A surface crowded with arginine and lysine poses a particular chemical problem. These side chains are long and flexible, with charged tips that water solvates well and hydrocarbon stems that can pack against other groups, so a binder has to pay for displacing water and holding them still. Our target, the threonyl-tRNA synthetase editing domain-containing protein from Nocardia, presents such a surface on a helix, next to a strand and a loop. The binder is an 88-residue minibinder.

Target sequence: MRILSSRCRKFVYTVTTPSPAAVDLDPLSIGTVNRFDECLFLMVGAEREDVRLGSRPVKVIRRTMTKTAAQCVVINGFSHLAHPCDRPHAETALDVLQTLTAALQGRGISVHLMPFGWNKRWTAEVLDGEWEQRVDYLTPSPLSSQHAAGPTSPMRHHAPI

Starting binder sequence: PLNLRPPKSFNGFGYVDELDYIIQRFIALRRQAAAAGIPDAYTAEDLLAALERAGISIDEAIEYLDGDEEDPEFAEAERELRELRRSL

Predicted starting complex, target first:
Amino acid sequence: MRILSSRCRKFVYTVTTPSPAAVDLDPLSIGTVNRFDECLFLMVGAEREDVRLGSRPVKVIRRTMTKTAAQCVVINGFSHLAHPCDRPHAETALDVLQTLTAALQGRGISVHLMPFGWNKRWTAEVLDGEWEQRVDYLTPSPLSSQHAAGPTSPMRHHAPI
Amino acid sequence: PLNLRPPKSFNGFGYVDELDYIIQRFIALRRQAAAAGIPDAYTAEDLLAALERAGISIDEAIEYLDGDEEDPEFAEAERELRELRRSL
């Protein structure tokens, strides 16, 4: 999983047009302005082995929220952020994002998942600082995958211990 | 002393959370040690020393691990760090 996080003072988006992978939306929500204050805006690239990450994405996101004093989370699925070799099918990507959203909500976090597969127009006032603009690459540990000979697509190499 | 930090060539742009990476490496080392018949090779004191070298406090590490009952290895690391903190 790859997470591009931006701490926003203000974030505003509208849903515009569907892609082939678009979820069904209420027609009244198309073009409606959505506004968020003091949020952590996440662009999330789901990857094929993200089920193996367990709770790690939730922990990393909570840590970034604490470091930036974010009040809520706004999630946008962005398949092009994922490594091209590890990009899952749209159904798998949606399941990963829905699972992440539910897990964050289960921790008492206010979370908004932006409509999957829809094009968006958005603006953001992004804050500057050590934690306010980050990229996080989350991959399964190579030691947890030891002797997994012949995965159809190896995710990456980790530095040895 | 254990070096559990990501290599600078790997994390030169800050692409990994160092706390998450250190925890993952520690758990992986314990799994290897258990498989090798030496389950006590890596202690909570070793984990704390690695975290402190990365500028991460015991309180930050406990907060990061807190409330994860789904992963028994994270829950164990949290319990051990809480016990170690009580002894400080």

Every structure and every outcome discussed here comes from computational prediction, not from measurement.

In the starting model, the binder's Y15 lies against the target strand at V135 and Y137. The binder's D17, L19, D20 and Q24, in and just before helix 1, face the target's R56, V60 and R63. Further along the binder, E60 forms salt bridges with target R63 and K67, while Y64, D68 and F74 gather around target K59. This design is our first lead, and each round modifies whichever design is the current lead.

## Round 1: Y21→L, Y64→K and D68→N

Carrying Y21→L, Y64→K and D68→N, the binder is predicted to interact with the target far more weakly than the current lead does. Y21, in helix 1, has no steady contact to lose. Y64, in helix 3, packs against target K59 and R63 and hydrogen-bonds to K59, while the loop residue D68 pairs with K59 and hydrogen-bonds to target S55. The variant cannot be placed reliably. Adding a positive charge and removing a negative one beside a basic helix is plausibly unfavorable, but the three effects cannot be separated. The lead is unchanged.

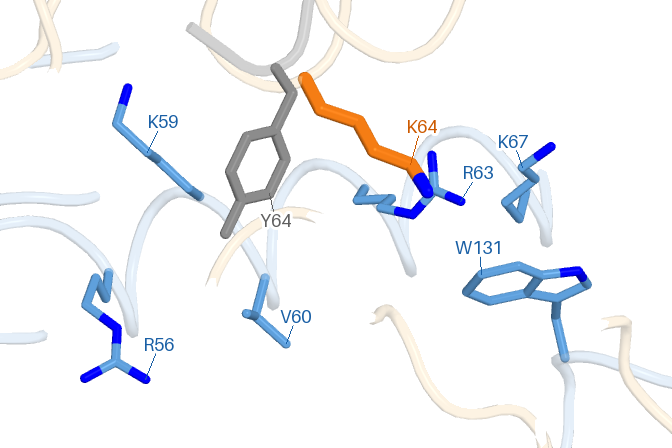
Y64→K laid onto the earlier pose near target K59, V60 and R63, with the old side chain gray, the new one orange and target residues blue. Only one of the repeated predictions is pictured each time, with dashes for its possible hydrogen bonds; the text counts only contacts that most of the models share.

## Round 2: D20→Q

Judged against the current lead, D20→Q confers greatly diminished binding in the prediction. D20, in helix 1, forms a salt bridge with target R56 and rests against target V60. Glutamine is neutral and longer, and with it no dependable pose emerges. Either the lost charge or the extra reach could be responsible. We keep aspartate.

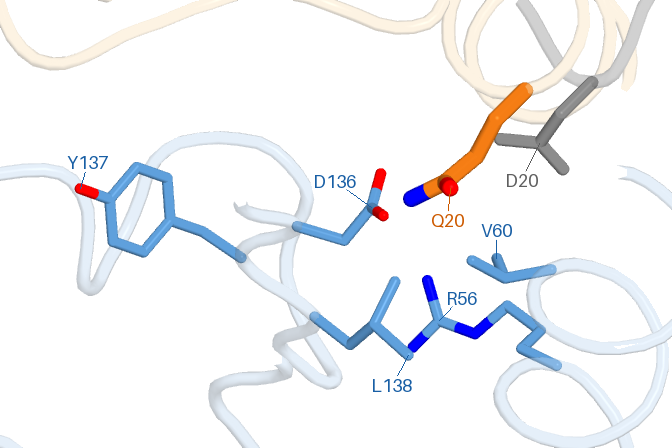
D20→Q with target R56, V60 and L138.

## Round 3: L19→G

Assuming the binder acquires L19→G, the complex is expected to be much less stable. L19, also in helix 1, packs against target R63, a reminder that arginine offers a packing surface as well as a charge. Glycine removes the side chain and tends to loosen helices, and either effect could explain why the model finds no settled position for the binder. Leucine stays.

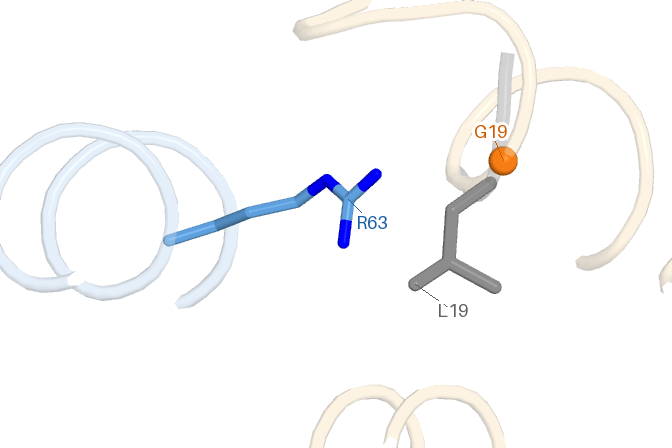
L19→G laid onto the earlier pose beside target R63.

## Round 4: L19→T

For L19→T, the predicted binding outlook is strongly negative. Threonine puts a side chain where leucine meets target R63, but it is shorter, polar and branched close to the backbone, which suits helices poorly. Again there is no reliable pose. Together, glycine and threonine suggest that this position needs leucine's nonpolar reach, its helix preference, or both. The lead stands.

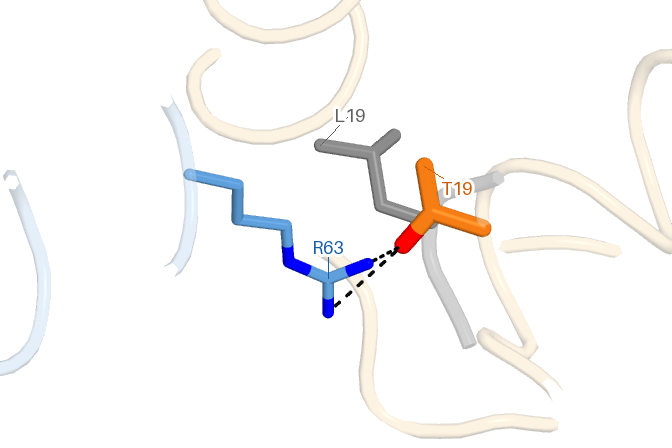
L19→T beside target R63.

## Round 5: I38→E

Carrying I38→E, the binder forms a predicted interaction that is stronger than that of the current lead. Position 38 lies in a binder loop, and neither isoleucine nor glutamate touches the target steadily. The pose shifts, and the binder's D17 stops packing against target V60. These contacts do not explain the gain, although a polar side chain may simply suit this loop better. The variant becomes the current lead.

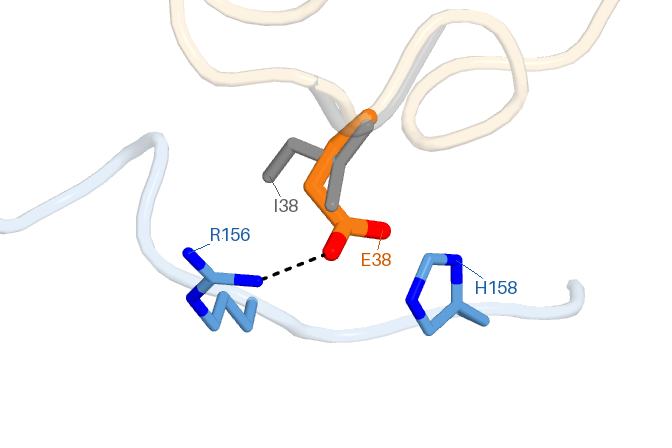
I38→E, with the old binder laid onto the new pose and target R156 and H158 drawn.

## Round 6: I56→G

Judged against this new lead, I56→G sharply reduces predicted binding. This binder loop position has no steady target contact before or after. Yet the pose moves, and the binder's Y15 loses both its packing against target V135 and Y137 and its backbone hydrogen bond to Y137. One reasonable inference is that isoleucine supports the binder's own fold, so that removing it disturbs contacts elsewhere. The substitution is dropped.

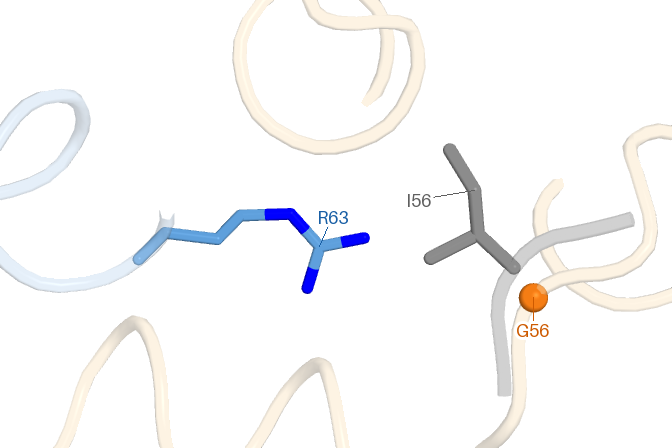
I56→G with target R63.

## Round 7: D20→E

Should the binder acquire D20→E, the modelled complex becomes much less stable. Glutamate keeps the charge that D20 uses to pair with target R56 and adds just one methylene group, yet the binder no longer docks convincingly. Compare round 2: both longer side chains fare badly, whether charged or neutral. Charge alone is evidently insufficient, and aspartate's short reach probably matters. D20 is retained.

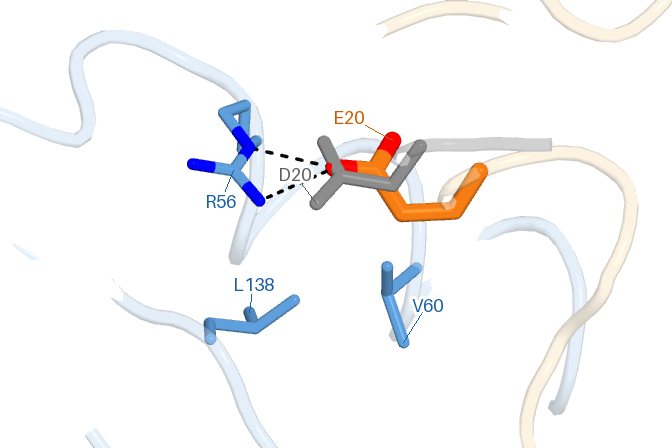
D20→E with target R56, V60 and L138.

## Round 8: Y21→H, E45→D and Y64→Q

With Y21→H, E45→D and Y64→Q together, the computed outlook for binding is strongly negative. In the current lead, Y21 packs against target P142, Y64 lies across target K59, V60 and R63, and E45 in helix 2 has no steady contact. The variant yields no trustworthy pose. Smaller, more polar replacements for the tyrosines would plausibly pack less well, though no single substitution can be blamed. None is carried forward.

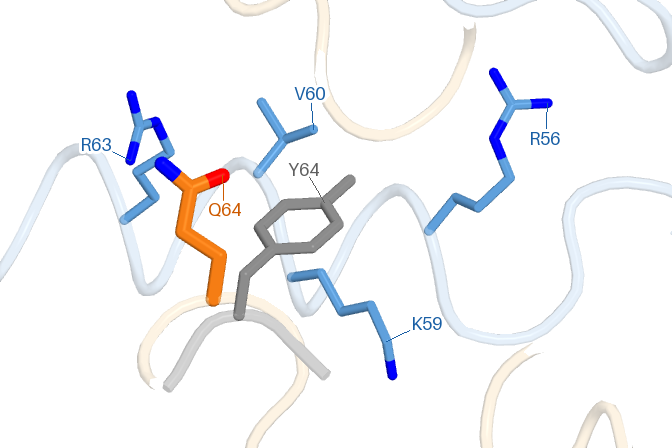
Y64→Q laid onto the earlier pose among target R56, K59, V60 and R63.

## Round 9: Y15→H, D20→E and E38→D

Carrying Y15→H, D20→E and E38→D, the binder is predicted to hold the target far more weakly than the current lead does. Y15 supplies the packing and backbone hydrogen bond at the target strand, D20 pairs with target R56, and E38 makes no steady contact. The variant's placement is too uncertain to read new contacts from. Since D20→E alone has the same result, we learn little about the other two substitutions. The lead is unchanged.

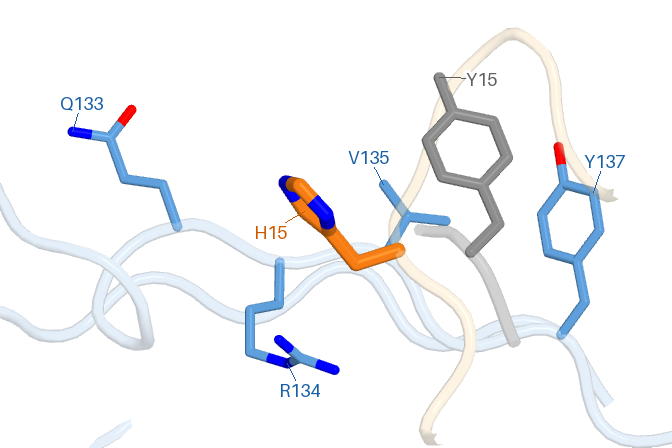
Y15→H laid onto the earlier pose beside target V135 and Y137.

## Round 10: R5→M, R25→F and D68→N

Judged against the current lead, R5→M, R25→F and D68→N confer much poorer predicted binding. Binder position 5, in a loop, makes no steady contact in either form. In helix 1, F25 keeps arginine's packing against target P142 and adds target L143. N68, however, retains none of aspartate's contacts with target S55 and K59.

As the pose shifts, binder L65 and G67 gain hydrogen bonds involving backbone with target K59 and R107, respectively, while Y15 leaves target V135 and Y21 leaves target P142. The losses apparently outweigh the gains, so a new hydrophobic contact is no guarantee of progress. All three substitutions are set aside.

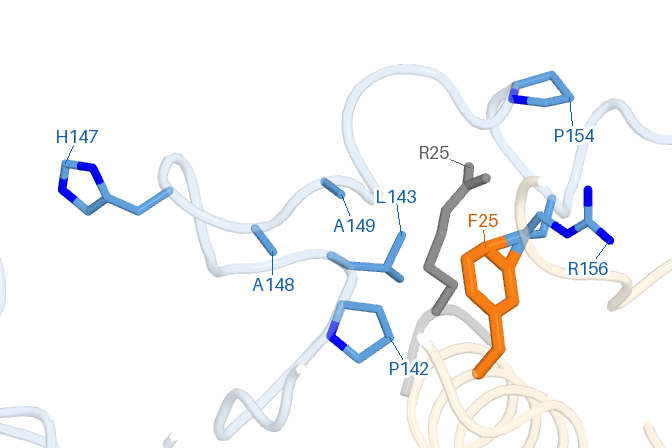
R25→F near target P142, L143 and H147.

## Round 11: D17→N

Assuming the binder acquires D17→N, the complex is predicted to be far less stable. D17, in the loop before helix 1, forms a salt bridge with target R63 but also sits near the like charge of target D136. Asparagine, almost identical in size, removes both attraction and repulsion, and packs against target V60 instead. The pose shifts: binder L65 gains a backbone hydrogen bond to target K59, but Y15 loses its packing on the target strand and Y21 loses target P142. The salt bridge seems to be worth more than the repulsion costs, so aspartate stays.

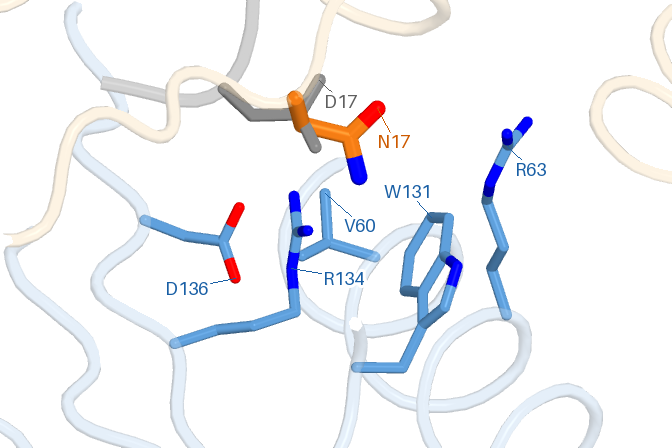
D17→N with target V60, R63 and D136.

## Round 12: E38→Q, D68→P and F74→L

For E38→Q, D68→P and F74→L, the predicted binding outlook is positive. Binder position 38 remains out of steady contact. P68 gives up aspartate's interactions with target S55 and K59, and its backbone hydrogen-bonds to target R107. In helix 4, L74 only grazes target S55, whereas phenylalanine packs against target R56 and K59.

In the shifted pose, the binder's E69 takes over the hydrogen bond to S55 and the salt bridge with K59, and binder E63 gains a backbone hydrogen bond to target R62. Proline may shape the loop so that the neighboring acid does the job of D68, a replacement not seen with N68 in round 10. That remains an inference, since the substitutions arrive together. This variant becomes the current lead.

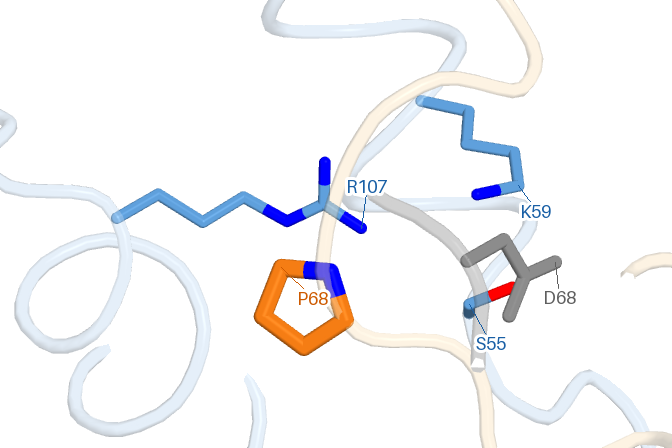
D68→P with target S55, K59 and R107.

## Round 13: Q38→E

Carrying Q38→E, the binder forms a predicted interaction that roughly matches that of the current lead. Neither side chain touches the target steadily, and the pose adjusts at the expense of the hydrogen bond between binder E63 and target R62. This reversal suggests that the gain in round 12 comes from positions 68, 74 or both, and that the gain in round 5 need not depend on negative charge. The lead keeps Q38.

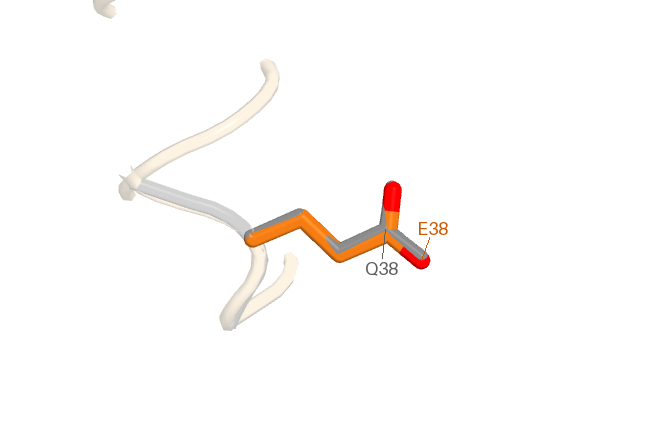
Q38→E, with the old binder laid onto the new pose and no target residue near enough to draw.

## Round 14: E73→D

Judged against the current lead, E73→D makes no appreciable change to predicted binding. This position in binder helix 4 has no steady target contact with either acid. The pose shifts and the bond from binder E63 to target R62 disappears again, so that bond appears dispensable. Notice that exchanging one acid for the other is tolerated here, unlike at position 20, where the side chain has a partner to meet. The lead keeps E73.

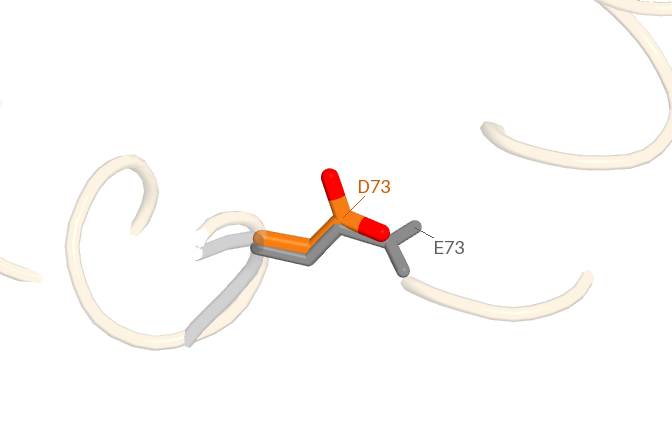
E73→D, with the old binder laid onto the new pose and no target residue within drawing range.

## Round 15: A49→Y, E63→Q and Y64→L

If the binder acquires A49→Y, E63→Q and Y64→L, the complex is expected to be much less stable. Position 49, in helix 2, has no steady contact before or after. In the shifted pose, Q63 lacks the backbone hydrogen bond to target R62 and only brushes R62 and T66. L64 still packs against target K59 and R63 but loses tyrosine's contact with V60. Because the R62 bond seems dispensable, the smaller side chain at 64 is a reasonable suspect, although the added bulk at 49 or lost charge at 63 could contribute. The lead stands.

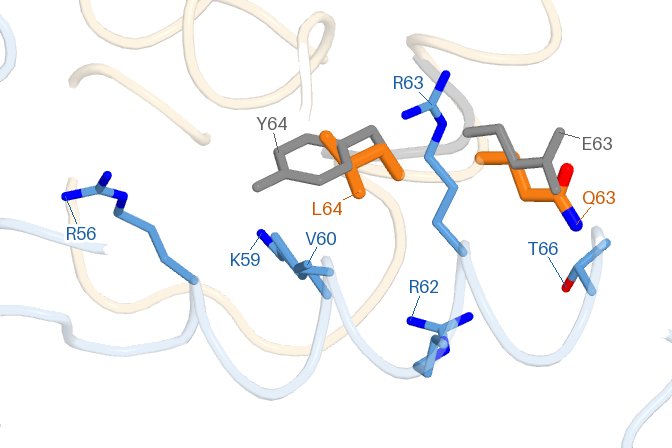
Y64→L and E63→Q with target K59, V60, R62, R63 and T66.

## What this target wants

The best design overall is that of round 12. It differs from the start by I38→Q, D68→P and F74→L, and is predicted to bind far better, with a confidently modelled interface.

Final binder sequence: PLNLRPPKSFNGFGYVDELDYIIQRFIALRRQAAAAGQPDAYTAEDLLAALERAGISIDEAIEYLDGPEEDPELAEAERELRELRRSL

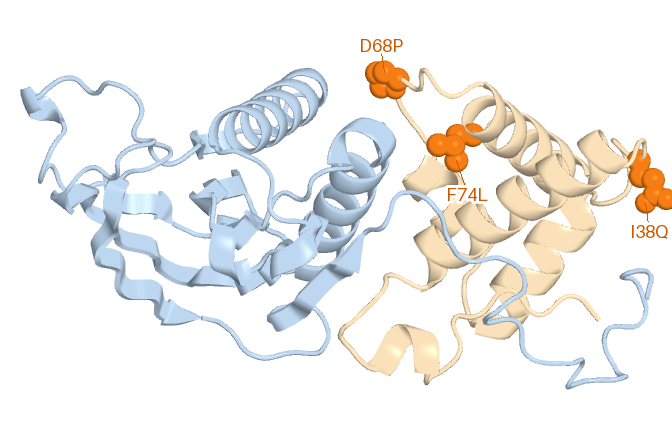
The final complex, with the target pale blue, the binder pale orange and the side chains that differ from the start as orange spheres.

The predictions favor precisely placed acids facing the target's basic helix. Single substitutions support aspartate at binder position 17, opposite target R63, and at 20, opposite target R56. The final model also pairs binder E60 with target R63 and K67, and binder E69 with target K59 and S55, though neither is tested by substitution.

Around these charges, the models favor packing: binder L19 against target R63, Y64 across target K59, V60 and R63, and Y15 on the target strand, touching V135 and bonding backbone to backbone with Y137. The case for the tyrosines is less direct, because they are replaced only in combinations. Binder Q24 and R25 rest against target P142, while the loop bearing D66 and P68 makes backbone hydrogen bonds to target R62 and R107. Away from the interface, glutamine or glutamate suits position 38.

The predictions argue against neutralizing D17, lengthening D20, trimming L19 to glycine or threonine, and putting glycine at I56, where a residue with no steady target contact may still hold the interface in place.